Q: The target is the SGNH hydrolase-type esterase domain-containing protein from Mizuhopecten yessoensis.

Target sequence: MRAGSIPKHLLVDLTAYNPDIVVIQLGGNDIAATSSPNDIFQTLLKLQTDLQTAGIREVYFIKIVPRGNFDKSPGLTATSFNKQRNKINRLMKTRLNYIKLRVKFQQDYDCDLVHFNNSGLLTRFLSLRRPFFRC

Starting minibinder: MSLDELIDMALLEAKRAASKSSVKFHSGDVSVFKLSSRRLRIEMPGYKVIAFFYRDEDGELNIILVIKRR

Modelled complex:
């Protein structure tokens, strides 16, 4: 889903839950061979403003993660993708409420380098949850 | 629990639930309800989370979490 294409009914649905926090993972699909990192960032900033206007005070954006497959993105390479990704992530870190995922590229992704793998990540987080529960 | 840890756990539960049909399941103090093919409710100590997720044409996972402290 691209950041500029979030359906209006989804925004209405989000606010109907009366959330304290909204966390958004978007922007990676907006990166193309000819796209502008600044324009993509401005789209994310507008989304934050729209959600805040709808009554959501805390909006966070997840770091755009690397990817290893560009077959469906004409003219886009790992180098050009990461150049734009790094610039957008720097703008998010300095200008937005930014969250770095703890998921590691390749180590936590399956063979398509886009999806999380199932077993290693699940086991690690299940182990961590038990100690927090006893507080 | 930090917000980063909460998000990682919610993503993990979302991935686990994607392999299941409409179910309720538990893992320790976490309860997961699959509300639809693209929406989960995840209840943890101190938090209620709704995860909206979508796989695009390239197979990338996009997610929006709405979180309520309780």

A: All structures and binding effects here are computed, not measured.

Q: How does L65R/V66I/R69K rate as a change to the binder?

A: Binder Leu65 pairs backbones with target Val23, Val66 touches target Leu14, Tyr17 and Pro19, and Arg69 salt-bridges target Glu58. Very harmful, the prediction says. No reliable pose emerges, perhaps because arginine brings charge to a hydrophobic contact.

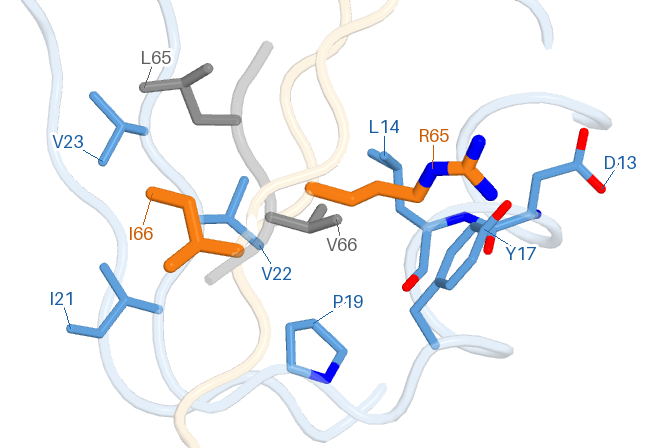
V66I and L65R near target Leu14, Tyr17 and Val23, with old side chains gray, new ones orange and target residues blue. Only one of the repeated predictions is pictured each time, with dashes for its possible hydrogen bonds; the description keeps to bonds found in a majority of the models.

Q: Should we expect V30Q/R39G to improve things?

A: Binder Val30 has no stable contact; Arg39 hydrogen-bonds to target Tyr17. No, expect a decline. The pose is uncertain; glycine cannot make that side-chain bond and may loosen the strand.

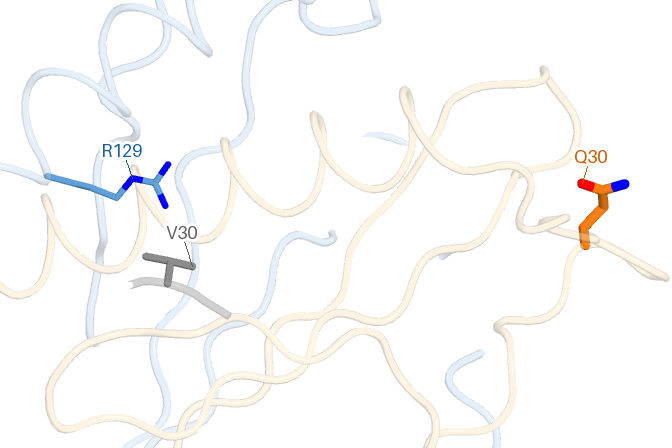
V30Q near target Arg129.

Q: What's the likely effect of V30K/L65I/K68R?

A: Binder Val30 is free, Leu65 rests on target Val23, and Lys68 bonds to target Asn18's backbone. A large predicted loss. With no dependable pose, the cause is unclear.

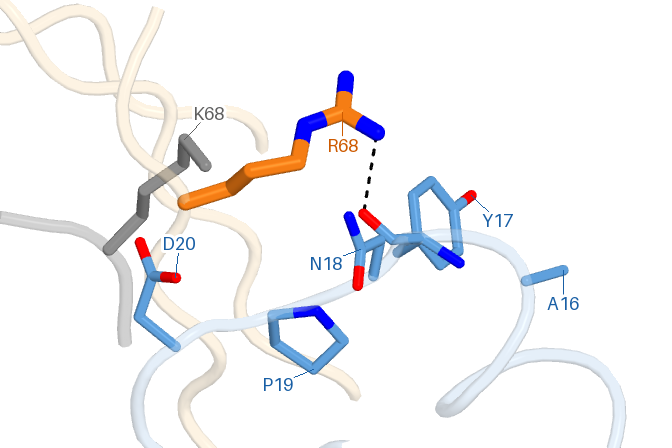
K68R near target Asn18 and Asp20.

Q: Is binding gained or reduced with E5Q/R16H/I63S?

A: Of these, only binder Ile63 engages, pairing backbones with target Gln25. Sharply reduced, as modelled. No clear placement results; serine may support the strand less well than isoleucine.

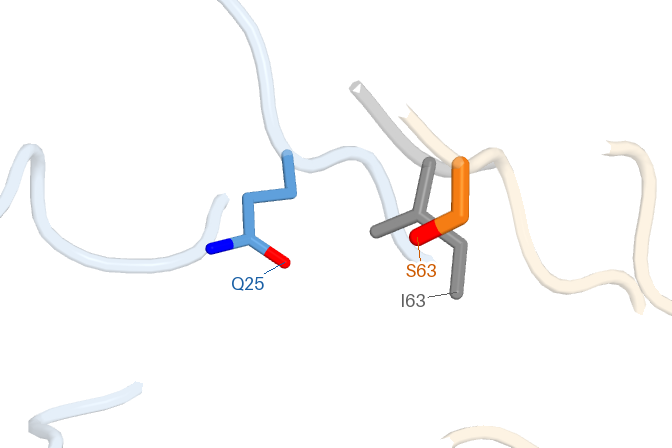
I63S beside target Gln25.

Q: If we make D56E/L65A, do we lose affinity?

A: Binder Asp56 hydrogen-bonds to target Asn29, and Leu65 covers target Val23. Yes, predicted affinity falls steeply. The complex is poorly defined; alanine may be too small to replace leucine's packing.

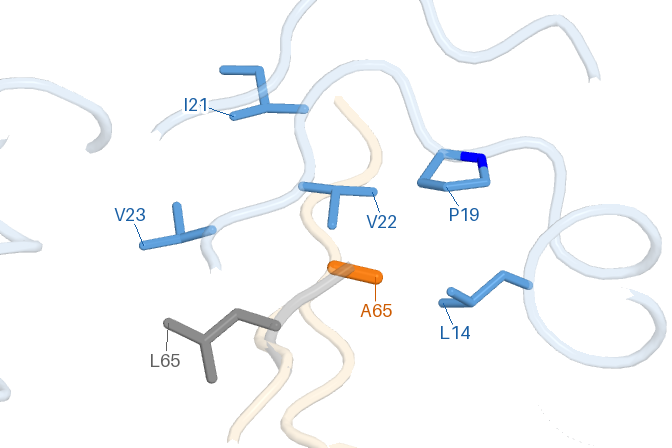
L65A near target Ile21 and Val23.

Q: Say we engineer in L3F/I7L/I50L. Gain, loss or no real change?

A: Binder Leu3 lacks a steady partner, Ile7 touches target Val23, and Ile50 meets target Tyr17. A large computed loss, without a trustworthy pose. All three stay hydrophobic, so shape may matter.

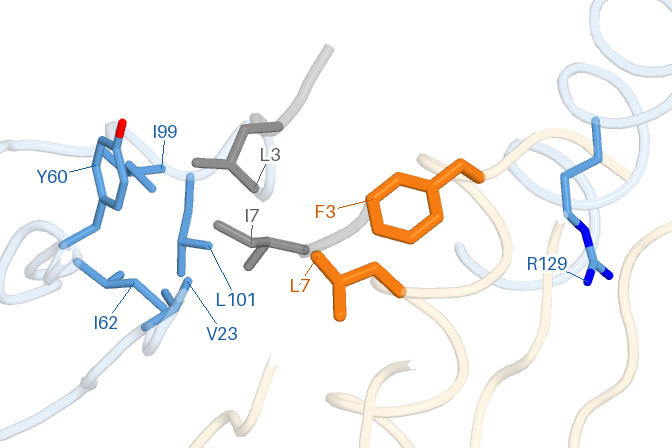
I7L and L3F near target Val23, Tyr60 and Ile99.

Q: How would you rate D8E/N62S?

A: Binder Asp8 touches target Arg102 and bonds to its backbone; Asn62 lies against target Leu26. Strongly beneficial in the prediction, so this candidate becomes the working design. In a shifted pose, Glu8 keeps those contacts, salt-bridges target Arg102 and touches target Leu101, while Ser62 hydrogen-bonds to target Asn29. Glutamate's extra reach plausibly helps, though neither mutation is tested alone.

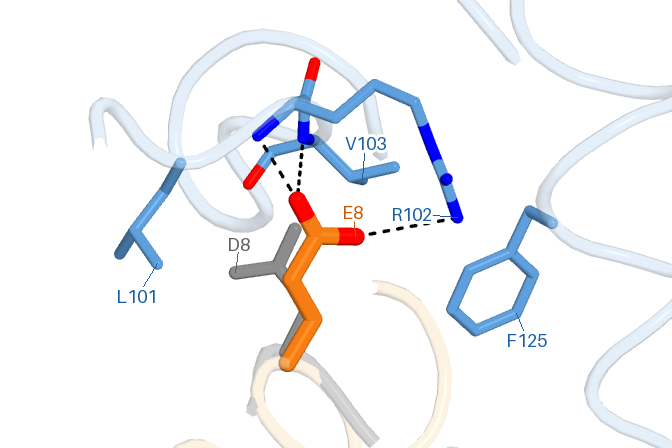
D8E near target Leu101 and Arg102.

Q: Should E5D/K20V/S27L improve that working design?

A: Binder Glu5 grazes target Arg102; the others have no lasting contact. No, expect a steep decline. None of the replacements engages the target, so the contacts leave this unexplained.

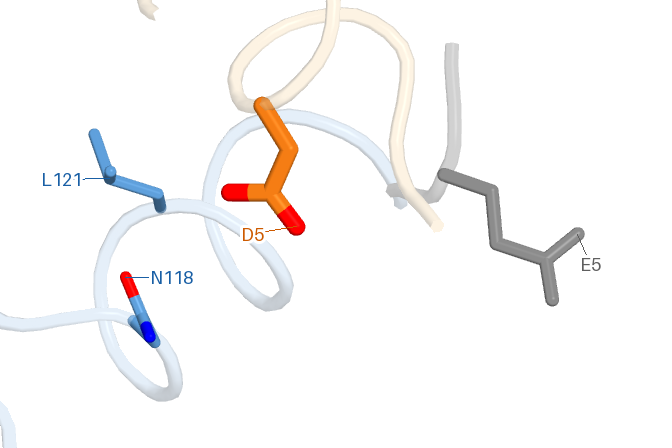
E5D with target Asn118 and Leu121.

Q: What is M9I/R39V/F52W likely to do?

A: Binder Met9 is free, Arg39 bonds to target Tyr17, and Phe52 nestles against target Leu10, Leu14 and Tyr17. A large loss is predicted. Val39 loses the bond, Trp52 meets target Met1 and Leu10, and the shifted binder loses Glu8's salt bridge. Tryptophan may be too bulky here.

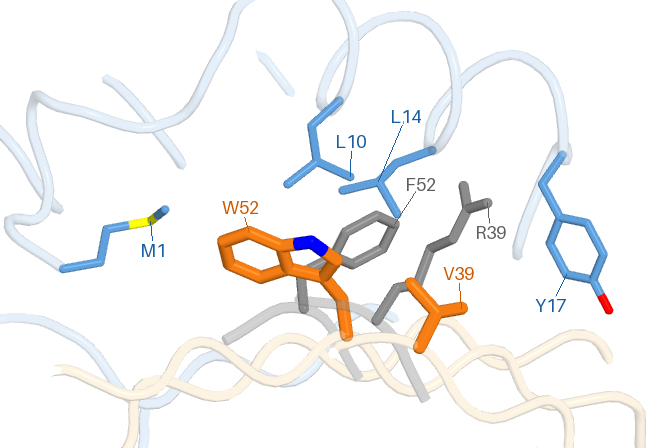
F52W and R39V near target Leu10, Leu14 and Tyr17.

Q: Does binding rise or fall with L12E/I64M/R69H?

A: Binder Leu12 has no steady partner, Ile64 touches target Leu14, and Arg69 engages target Asp20, Ile21 and Glu58. Modelled binding falls sharply. The binder docks differently: Glu12 bonds to target Asn118, Met64 pairs with target Val23, and His69 disengages. Losing the salt bridge may contribute.

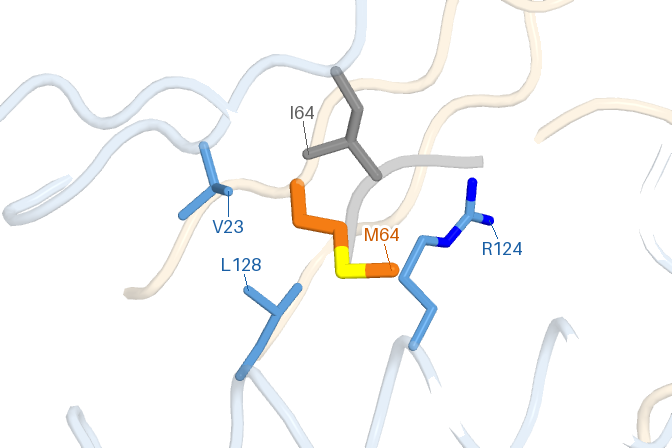
I64M with target Val23 and Leu128.

Q: Would A17F/E60N cost affinity?

A: Binder Ala17 is free; Glu60 brushes target Asn29 and Arg67. Yes, predicted affinity drops greatly. Asn60 bonds to target Asn29 and His115, but the binder shifts and its Leu3 and Ile7 lose their packing, which may outweigh the new bonds.

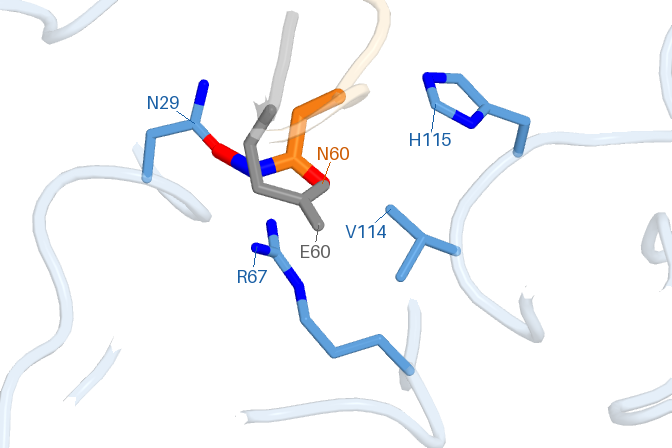
E60N near target Asn29, Val114 and His115.

Q: Suppose we make L11A/H26K/V66G. Gain, loss or neither?

A: Binder Leu11 touches target Ile62 and Leu101, His26 is free, and Val66 sits against target Leu14, Tyr17 and Pro19. A large expected loss. The pose shifts, Ala11 disengages and Gly66 only skims its patch, suggesting that hydrophobic bulk matters.

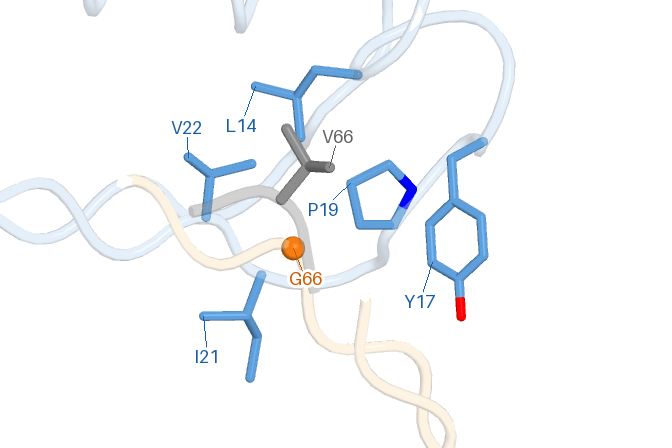
V66G near target Leu14, Tyr17 and Pro19.

Q: How does A18P/E60N rate?

A: Binder Ala18, in the helix, has no stable contact; Glu60 grazes target Asn29 and Arg67. Very harmful, by prediction. No convincing pose appears, possibly because proline disrupts helical hydrogen bonding.

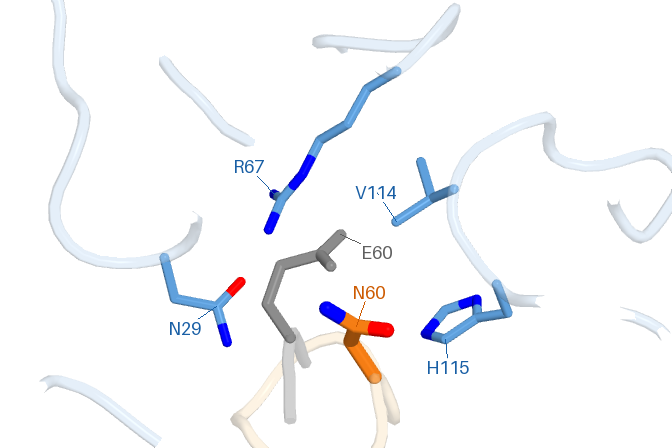
E60N near target Asn29 and Arg67.

Q: Should we expect improvement from A18P/D58N?

A: Binder Ala18 is free, and loop residue Asp58 touches target Lys72. No, expect a decline. Asn58 adds a hydrogen bond to that lysine, but the pose shifts and binder Leu3 and Ile7 lose their packing. Proline may again disturb the helix.

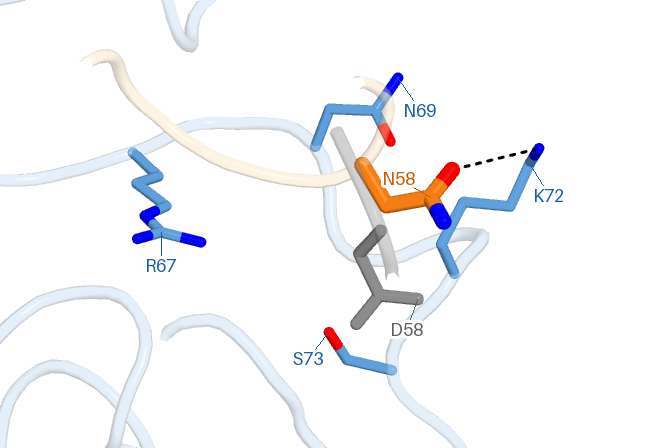
D58N near target Lys72 and Ser73.

Q: What's the likely effect of E13D/R69I?

A: Binder Glu13 has no steady contact; Arg69 salt-bridges target Glu58. A large predicted loss. The placement is unreliable; isoleucine cannot pair charges, and aspartate may weaken the helix.

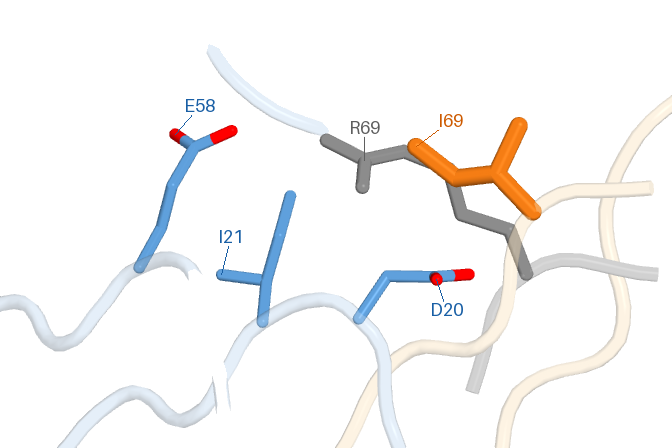
R69I near target Asp20, Ile21 and Glu58.

Q: Is binding gained or reduced with I7E/L11F/I63V?

A: Binder Ile7 touches target Val23 and Ile99, Leu11 meets target Ile62 and Leu101, and Ile63 pairs with target Gln25. Greatly reduced, as computed. No firm pose emerges; glutamate probably suits that hydrophobic patch poorly, though any of the mutations could contribute.

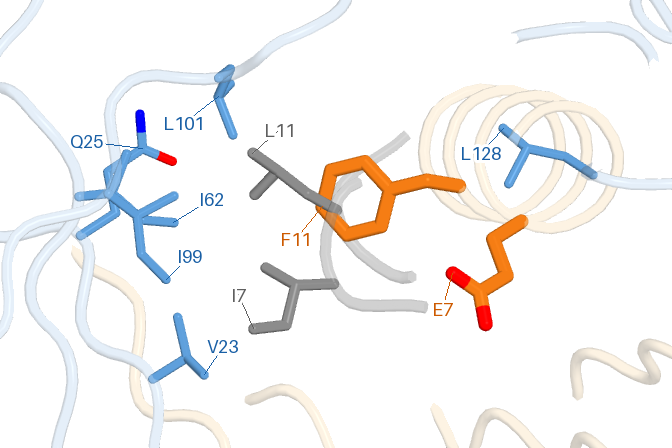
I7E and L11F near target Val23, Ile62, Ile99 and Leu101.

Q: If we make E13L/H26K/Y54E, do we lose affinity?

A: Binder Glu13 and His26 lack stable contacts; Tyr54 lies on target Met1 and Leu10. No, predicted affinity rises greatly, and this candidate becomes the working design. Leu13 meets target Leu121, Lys26 stays free, and Glu54 retains target Met1. As the pose shifts, binder Glu8, Leu11 and Leu12 reach target Phe105, Tyr109 and Leu113 respectively, while some earlier helix contacts disappear. A broader hydrophobic helix face may help, but no mutation is isolated.

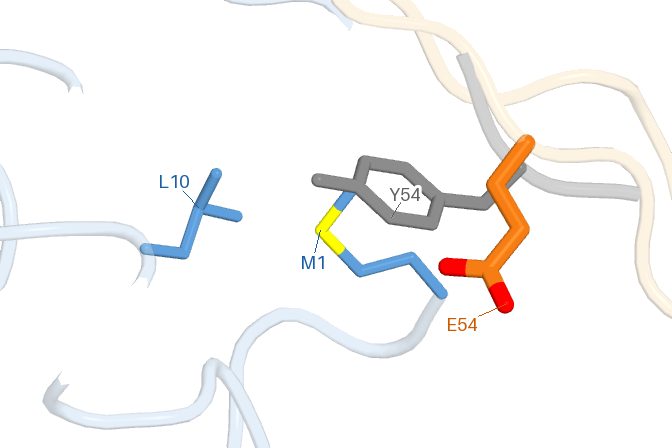
Y54E near target Met1 and Leu10.

Q: Say we add A18P/I63T. Gain, loss or no real change?

A: Binder Ala18 is free; Ile63 pairs backbones with target Gln25. A large modelled loss. The pose is unresolved; proline may distort the helix, and threonine makes the strand less hydrophobic.

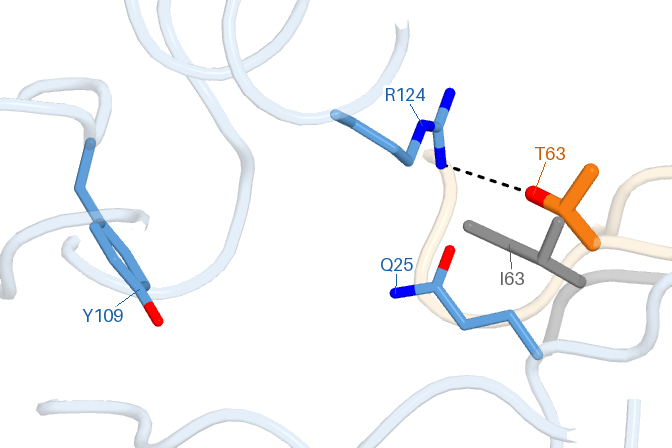
I63T near target Gln25, Tyr109 and Arg124.

Q: Which design comes out best overall?

A: The one carrying D8E/E13L/H26K/Y54E/N62S, predicted to bind far better than the start, with a confidently modelled interface.

Its sequence: MSLDELIEMALLLAKRAASKSSVKFKSGDVSVFKLSSRRLRIEMPGYKVIAFFERDEDGELSIILVIKRR

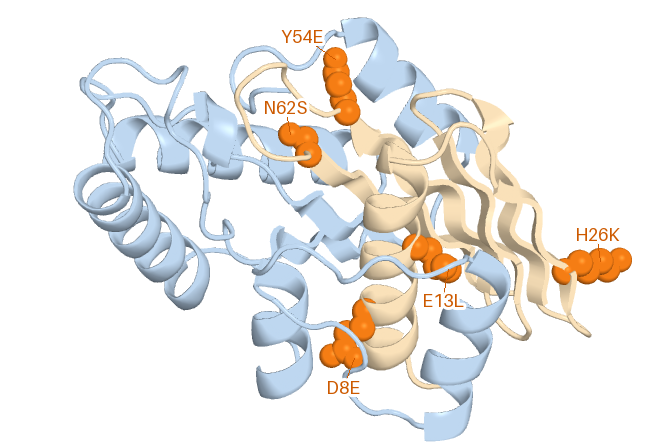
The final complex, with the target pale blue, the binder pale orange and side chains that differ from the start as orange spheres.

Q: What does this target want from a binder?

A: The predictions favor a binder strand, Ile63 through Arg69, pairing backbones with target Asp20 through Gln25. Hydrophobic side chains support it: binder Leu65 on target Val23, and binder Ile50, Phe52, Ile64 and Val66 around target Leu14 and Tyr17. They also favor a hydrophobic helix face, with binder Ile7, Leu11, Leu12 and Leu13 meeting target Val23, Tyr109, Leu113 and Leu121 respectively.

The favored polar contacts are a long acidic side chain at binder position 8 for target Arg102, arginine at 69 for target Glu58, and a small hydrogen-bonding residue at 62 for target Asn29.

Because mutations come in groups, the cautions are inferences: avoid proline in the helix, replacing binder Ile63, Leu65 or Arg69, and shrinking or charging the hydrophobic contacts. Candidates that add loop hydrogen bonds while losing helix packing are predicted to fare worse.